Engineer: The target is a STAS domain-containing protein from Pseudoalteromonas: MIKLPSELAINKVEELYQQFVHELETGQPICIDIHDVIKVDTASIQMLCALQKRLMNSDQQITWHGESRVLFESVEQLGLTDILSFSSKI

The starting antibody Fv, numbered sequentially along each chain, is: VH: QVQLQQSGPRLVRPSQTLSLTCAISGDSISNMFAPDSWIRQSPSRGLEWLGRTFVGPSIYNDYAVSVKSRITVNPDTSRNQFTLQLNSVTPEDTALYYCARRVYSIFEGFRLYFDYWGQGTLVTVSS VL: QSALTQPASVSGSPGQSITISCTGTSSDDGRFFTINWYQQHPDKAPKVLLYEVKRRPSGVSSRFSGSKSGNTASLTISGLQAEDQADYHCSSFDPEEAFVFGGGTKLTVL

Folding the sequences together gives this model.
Amino acid sequence: MIKLPSELAINKVEELYQQFVHELETGQPICIDIHDVIKVDTASIQMLCALQKRLMNSDQQITWHGESRVLFESVEQLGLTDILSFSSKI
Amino acid sequence: QVQLQQSGPRLVRPSQTLSLTCAISGDSISNMFAPDSWIRQSPSRGLEWLGRTFVGPSIYNDYAVSVKSRITVNPDTSRNQFTLQLNSVTPEDTALYYCARRVYSIFEGFRLYFDYWGQGTLVTVSS
Amino acid sequence: QSALTQPASVSGSPGQSITISCTGTSSDDGRFFTINWYQQHPDKAPKVLLYEVKRRPSGVSSRFSGSKSGNTASLTISGLQAEDQADYHCSSFDPEEAFVFGGGTKLTVL
């Protein structure tokens, strides 16, 4: 389980991606906890979309845990709800 | 395709400021998928990442701890280029300086390597 | 200074396989899942050969392969050719030091 920080910002993108690559190599499902997220930027959301696309190539997807209004609203505003499988959460 | 073209002086005196420019063609500096970096290379230290600029809704700059008190990287969106300023140089700053771009996309994945490099500028710091 | 240690030089004859190591200071560090390898010919900028340990970008020969064990990543070049004579650099992302490069390895093809 990877827990997203309260500020999901571009200056953390490399560290987050490195953690995701580590999880991918273990072969375990990718589980992301979003309940602490209170601030986001667009580049970090786009990184999550890139991860999801990579998972879909292996018939997998991100399992989301928790809720974040800021994250859900930002993803919807960018038109990325379907890619991240957020449609059932809104 | 994307090309990075460097320019700047090759000789700088100690205590002065080293200034280099990297012009980007084939893509925009405002590409939120493409952080732009300066990397230098010397025989004694090898390849050394110095810092970057990442232009999005805000500009984010990160600098290596070893130089962060002396370095500035500035984007110039109107000219589609970015600059390196390294203050108070010493002979230990003599190196081959590269600009480099890392690119990722929603469709091709996120990557932690530098795809595009400038041609390199050998900068000598001496009296 | 580099937290990634490489041998200063290695050599091999045409047709042989050679291996270049890249060793970090901590085991099970997430950065060893994101080790990259660059090839650098004289007077040229580095070119990525491998990323995420073993993944090859389009256009990179399958003679280049990668692996890791603990905190050591390895680049293997099979069927060594004269054009493989170059410097080889490993690199990784470190949360505190950002992008880190190994000291580099000069490969000589005999």
């Amino acid at each position: 389980m990877i827990k997203l920080p309260s500020e999901l910002a571009i200056n953390k993108v490399e560290e987050l991606y490195q953690q995701f690559v580590h999880e991918l190599e273990t072969g375990q499902p990718i589980c992301i906890d979003i309940h602490d997220v209170i601030k986001v930027d667009t580049a970090s959301i786009q990184m999550l979309c890139a991860l999801q696309k990579r998972l879909m190539n292996s018939d997998q997807q991100i399992t989301w845990h928790g809720e974040s209004r800021v994250l859900f609203e930002s993803v919807e505003q960018l038109g990325l709800t379907d890619i991240l499988s957020f449609s059932s959460k809104i | 395709q994307v090309q990075l073209q460097q320019s700047g002086p090759r000789l700088v005196r100690p205590s002065q400021t080293l200034s280099l420019t990297c012009a980007i063609s084939g893509d925009s500096i405002s590409n939120m998928f493409a952080p732009d970096s300066w990397i230098r290379q010397s025989p004694s230290r090898g390849l050394e990442w110095l810092g970057r600029t990442f232009v999005g809704p805000s500009i984010y700059n990160d600098y290596a701890v070893s130089v962060k008190s002396r370095i500035t990287v500035n984007p110039d969106t109107s000219r589609n280029q970015f600059t390196l300023q390294l203050n108070s140089v010493t002979p230990e700053d003599t190196a081959l300086y590269y600009c480099a771009r890392r690119v990722y996309s929603i469709f091709e994945g996120f990557r932690l390597y530098f795809d595009y490099w400038g041609q390199g500028t050998l900068v000598t710091v001496s009296s | 200074q580099s937290a990634l240690t490489q041998p200063a030089s290695v050599s091999g004859s045409p047709g042989q396989s050679i291996t270049i190591s890249c060793t970090g200071t901590s085991s099970d560090d997430g950065r060893f899942f994101t080790i990259n390898w660059y090839q650098q010919h004289p007077d040229k900028a580095p070119k990525v050969l491998l990323y995420e340990v073993k993944r090859r970008p389009s256009g990179v020969s399958s003679r280049f392969s990668g692996s890791k064990s603990g905190n050591t990543a390895s680049l293997t070049i099979s069927g060594l050719q004269a054009e493989d004579q170059a410097d080889y650099h490993c690199s990784s992302f470190d949360p505190e030091e950002a992008f880190v490069f190994g000291g580099g390895t000069k490969l000589t093809v005999l």

Where do they meet?

Analyst: Mostly on the target's helices. The heavy chain covers hydrophobic residues such as target I10, V13, Y17 and M47, and heavy R52 and R102 form salt bridges with target E14. The light chain lies along target E14 to E25 and reaches target R54. These structures are predictions, and every change in binding is a model's assessment of them, not a measurement.

Engineer: Light T34 in CDR-L1 hydrogen-bonds to target Q18 and rests against Q18 and V21. What does light T34V do?

Analyst: The design ranks lower than the start, and the model cannot place it with confidence. Valine is about threonine's size but has no hydroxyl, so the missing hydrogen bond is the likely cost.

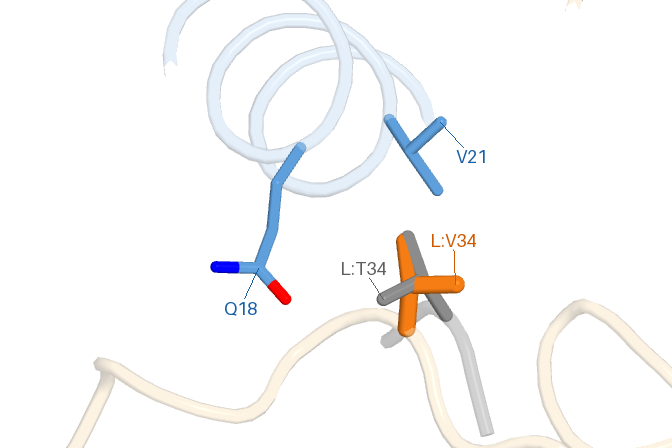
Light T34V, with the old side chain gray, the new one orange, and target Q18 and V21 blue. The close-ups each come from a single predicted structure, whose polar contacts are dashed; the discussion ignores those that don't recur across predictions.

Engineer: Heavy L112 in CDR-H3 lies against target E14. How about heavy L112H?

Analyst: Predicted binding is much weaker, and no reliable pose emerges. A rigid, polar ring may fit poorly where leucine meets the glutamate's side chain. The start remains the working design.

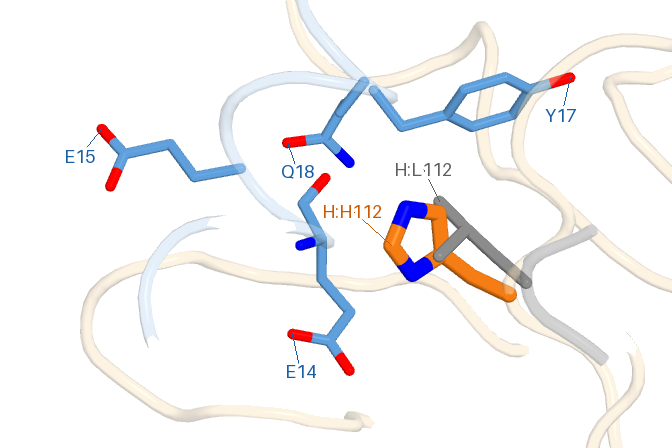
Heavy L112H laid onto the earlier design's pose, with target E14, E15, Y17 and Q18.

Engineer: Light F33 in CDR-L1 contacts target H22 and E25. What happens with light F33S?

Analyst: It ranks far higher and becomes the working design. Serine touches target V21 and H22 and hydrogen-bonds to H22 and E25. Elsewhere, light framework residue K68 gains a salt bridge with target E25 and heavy Y104 meets target Q46, while light F93 stops packing against target Q18. A small hydroxyl side chain probably suits this polar patch better than a bulky ring.

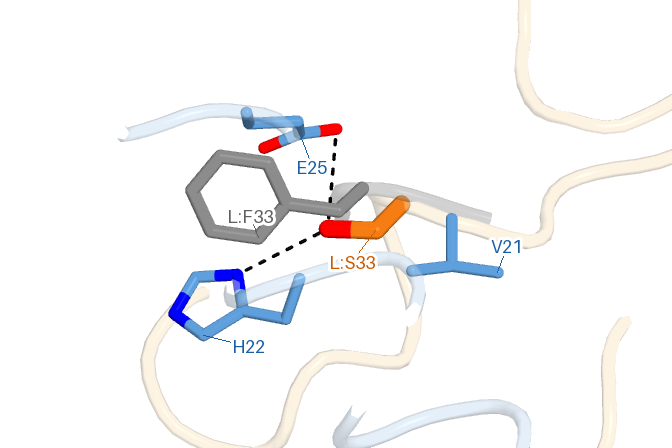
Light F33S with target V21, H22 and E25.

Engineer: Heavy R52 in CDR-H2 pairs with target E14. How does heavy R52K compare?

Analyst: Predicted binding is reduced. Lysine keeps the salt bridge, while heavy Y104 moves from target Q46 to I10. Charge alone seems insufficient, and arginine's longer reach and flat tip may hold a better geometry.

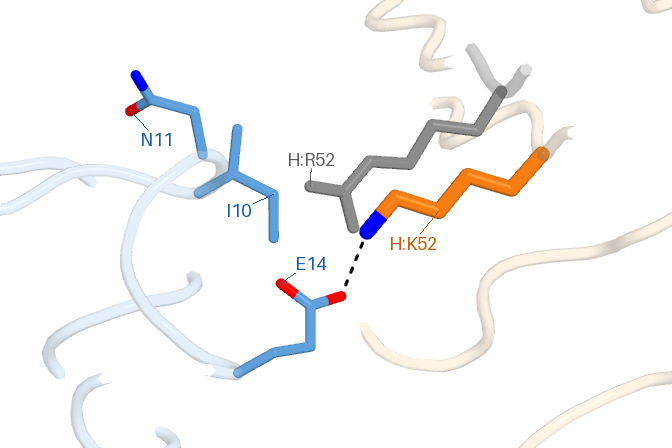
Heavy R52K with target I10, N11 and E14.

Engineer: And heavy R52N, at that same salt bridge?

Analyst: That design ranks far lower than the working design, with no dependable pose. Asparagine is short and neutral, so it presumably gives up both the reach and the charge pairing.

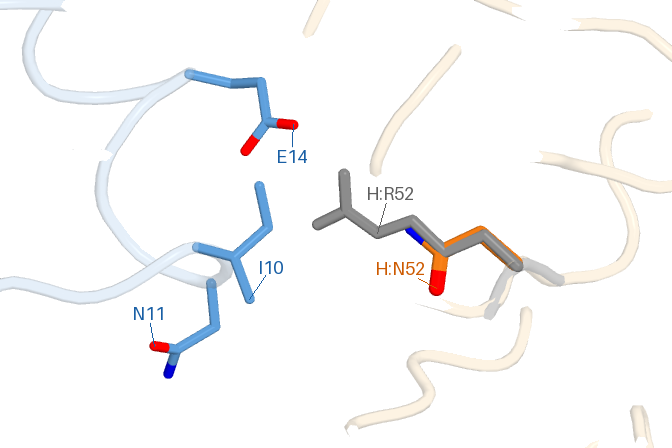
Heavy R52N laid onto the earlier design's pose, with target I10, N11 and E14.

Engineer: Light S33 now hydrogen-bonds to target H22 and E25. What about light S33R?

Analyst: Predicted binding is sharply reduced, and the placement is uncertain. Arginine could in principle pair with target E25, but like phenylalanine it may be too large for a spot that serine fits.

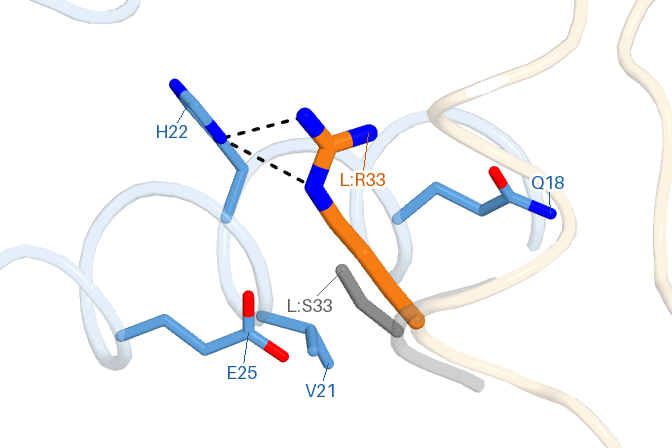
Light S33R with target Q18, V21, H22 and E25.

Engineer: Light R55 in CDR-L2 sits near another positive charge, target R54. What comes of light R55W?

Analyst: It ranks lower. Tryptophan finds no consistent target contact, although heavy L112 now touches target Y17 and light E52 hydrogen-bonds to it. The contacts don't explain the drop.

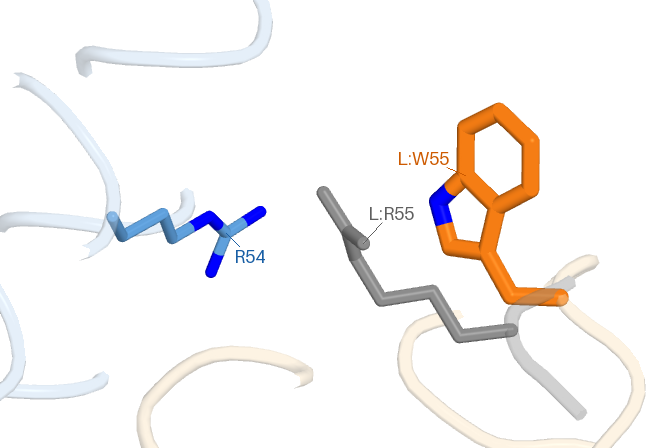
Light R55W with target R54.

Engineer: Heavy F110 in CDR-H3 nestles against target V13, Y17 and M47. How does heavy F110V fare?

Analyst: Predicted binding is far weaker, and the model settles on no clear pose. Valine is hydrophobic too, but probably too short to span that patch.

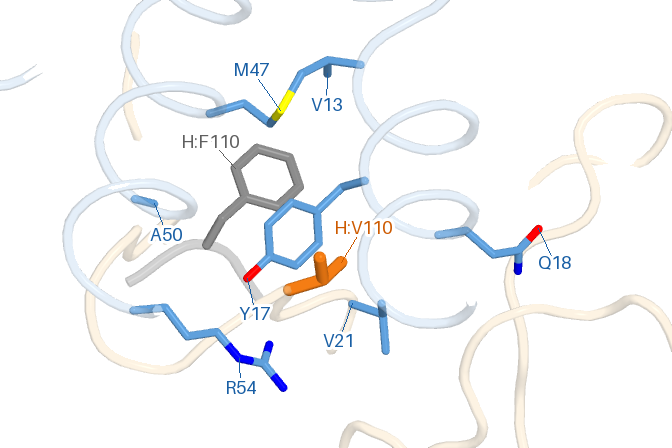
Heavy F110V laid onto the earlier design's pose, with target residues including V13, Y17 and M47.

Engineer: With light S33 in place, light T34 still contacts target Q18 and V21. What does light T34V do in this background?

Analyst: Again the design ranks lower. Valine touches both residues but loses the hydrogen bond to Q18. Heavy L112 and light E52 gain contacts with target Y17, apparently without compensating. Both backgrounds suggest that the hydroxyl matters.

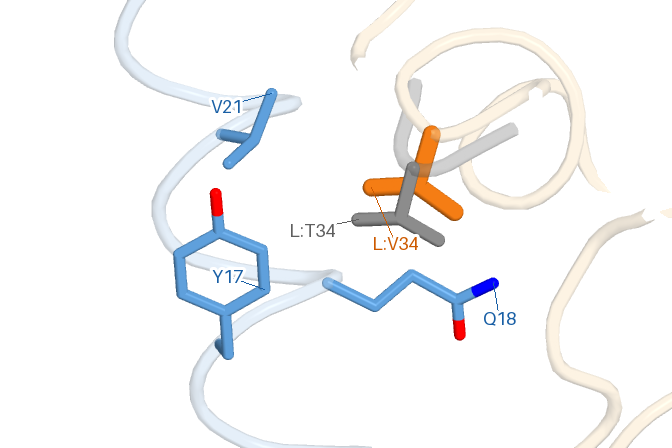
Light T34V with target Y17, Q18 and V21.

Engineer: Light P95 in CDR-L3 leans on target E15. What is the effect of light P95L?

Analyst: Predicted binding is greatly reduced. Leucine still touches E15, but the pose shifts and heavy Y104 loses target Q46. Proline restricts the backbone, so it may hold the loop in a shape the wider interface depends on.

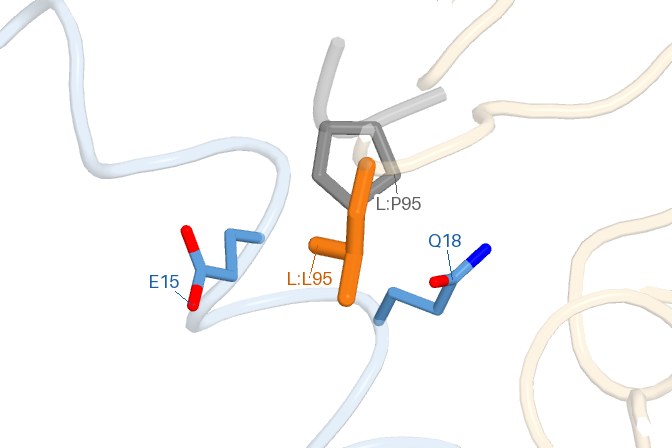
Light P95L with target E15 and Q18.

Engineer: Light E52 in CDR-L2 touches target V21 and forms a salt bridge with target R54. And light E52A?

Analyst: It ranks far lower and yields no trustworthy pose. Alanine removes the charge and most of the side chain, and either loss could be responsible.

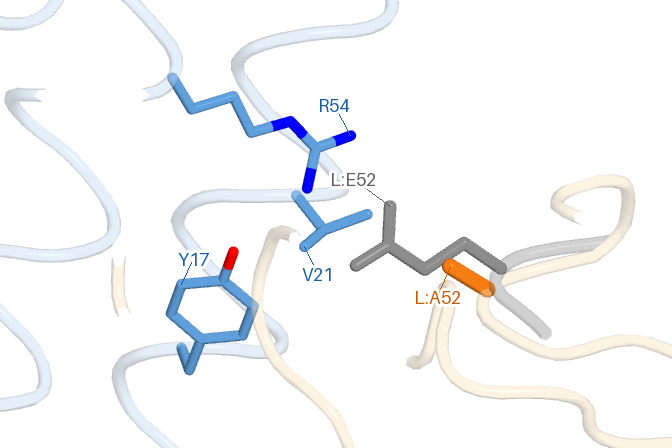
Light E52A laid onto the earlier design's pose, with target Y17, V21 and R54.

Engineer: Back at the patch of target V13, Y17 and M47, what does heavy F110M give?

Analyst: Much weaker predicted binding, with the pose in doubt. Methionine is longer than valine yet is no substitute either, which suggests the patch favors phenylalanine's broad, rigid ring.

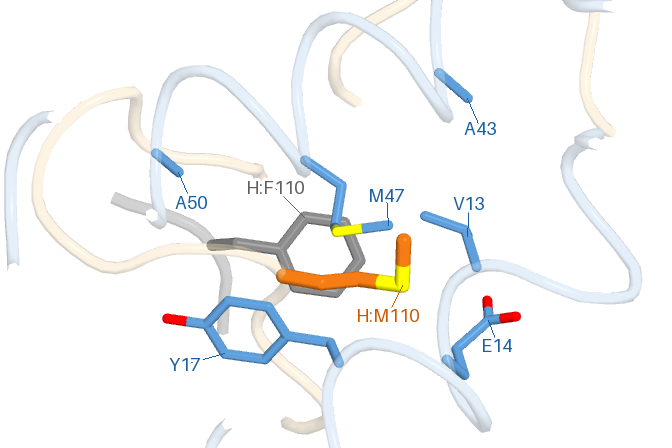
Heavy F110M laid onto the earlier design's pose, with target residues including V13, Y17 and M47.

Engineer: Heavy F54 in CDR-H2 covers target I10 and A43. What about heavy F54T?

Analyst: Predicted binding is essentially unchanged, and the working design keeps phenylalanine. Threonine retains I10 but not A43, and heavy Y104 loses target Q46. Those lost contacts seem to contribute little here.

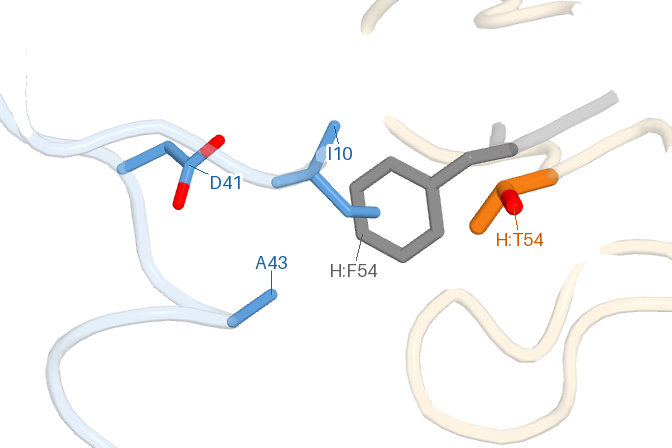
Heavy F54T with target I10, D41 and A43.

Engineer: Heavy P57, also in CDR-H2, only grazes target T42. How does heavy P57E do?

Analyst: Predicted binding is improved, and the mutation joins light F33S in the working design. Glutamate lies against target D41 and hydrogen-bonds to the side chain and backbone of target T42. Those bonds plausibly outweigh the repulsion from D41's negative charge.

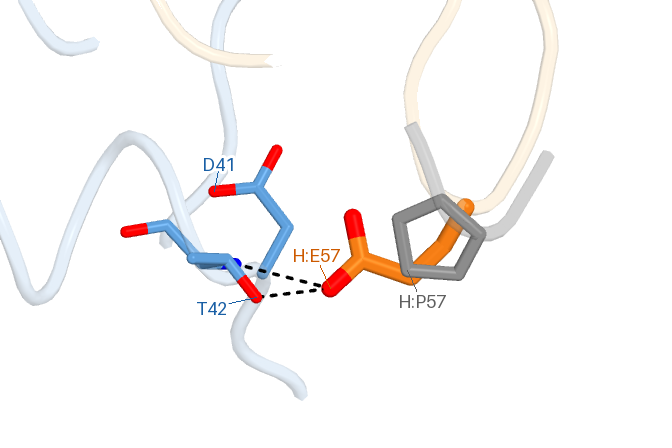
Heavy P57E with target D41 and T42.

Engineer: Light E52 still touches target V21 and pairs with target R54. What happens with light E52L?

Analyst: The design ranks far lower. Leucine keeps the V21 contact but has no salt bridge. Heavy I106 also loses target Q46, light T34 loses target V21, and heavy E57 is no longer near target D41. Taken with the alanine result, this points to the charge as what matters.

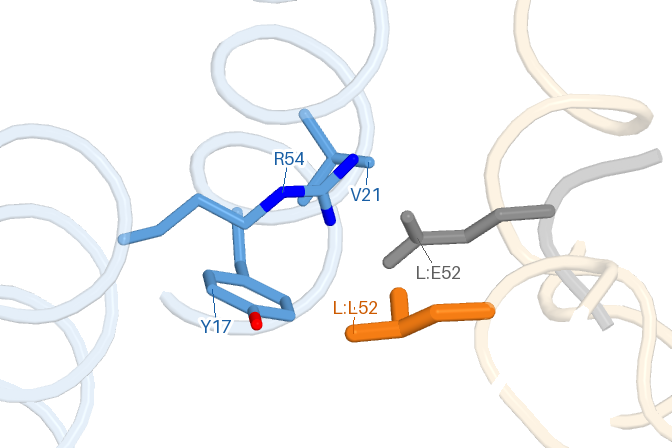
Light E52L with target Y17, V21 and R54.

Engineer: Which design is best overall?

Analyst: The one carrying light F33S and heavy P57E. It ranks far higher than the start, and its interface is predicted with moderate confidence. Its sequence is: VH: QVQLQQSGPRLVRPSQTLSLTCAISGDSISNMFAPDSWIRQSPSRGLEWLGRTFVGESIYNDYAVSVKSRITVNPDTSRNQFTLQLNSVTPEDTALYYCARRVYSIFEGFRLYFDYWGQGTLVTVSS VL: QSALTQPASVSGSPGQSITISCTGTSSDDGRFSTINWYQQHPDKAPKVLLYEVKRRPSGVSSRFSGSKSGNTASLTISGLQAEDQADYHCSSFDPEEAFVFGGGTKLTVL

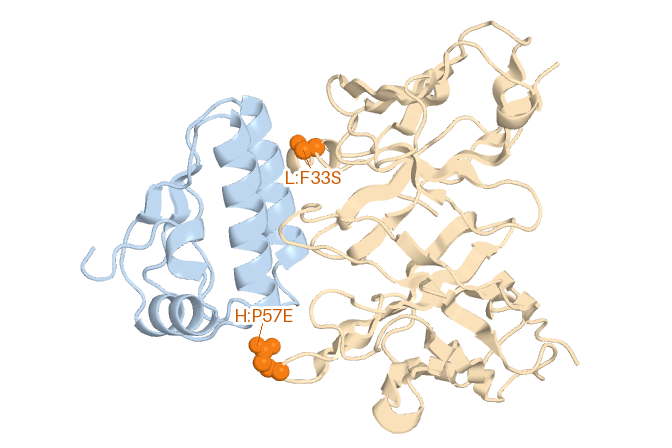
The final complex, with the target pale blue, the binder pale orange, and light S33 and heavy E57 as orange spheres.

Engineer: So what does this target want from a binder?

Analyst: The predictions favor an aromatic anchor with charge pairs around it: heavy F110 on target V13, Y17 and M47, heavy R52 at target E14, and light E52 at target R54. They also favor small hydroxyl side chains, light S33 and T34, along target Q18, H22 and E25, and heavy E57 as a hydrogen-bond partner for target T42. Leucine is preferred at heavy 112 and proline at light 95, while heavy 54 tolerates threonine.

They argue against replacing the anchor's ring with an aliphatic chain, neutralizing either salt bridge, using lysine at heavy 52, putting bulk at light 33 or removing the hydroxyl at light 34. A nearby like charge is not reason enough to reject a residue, since light R55 and heavy E57 both outrank the neutral alternatives tried.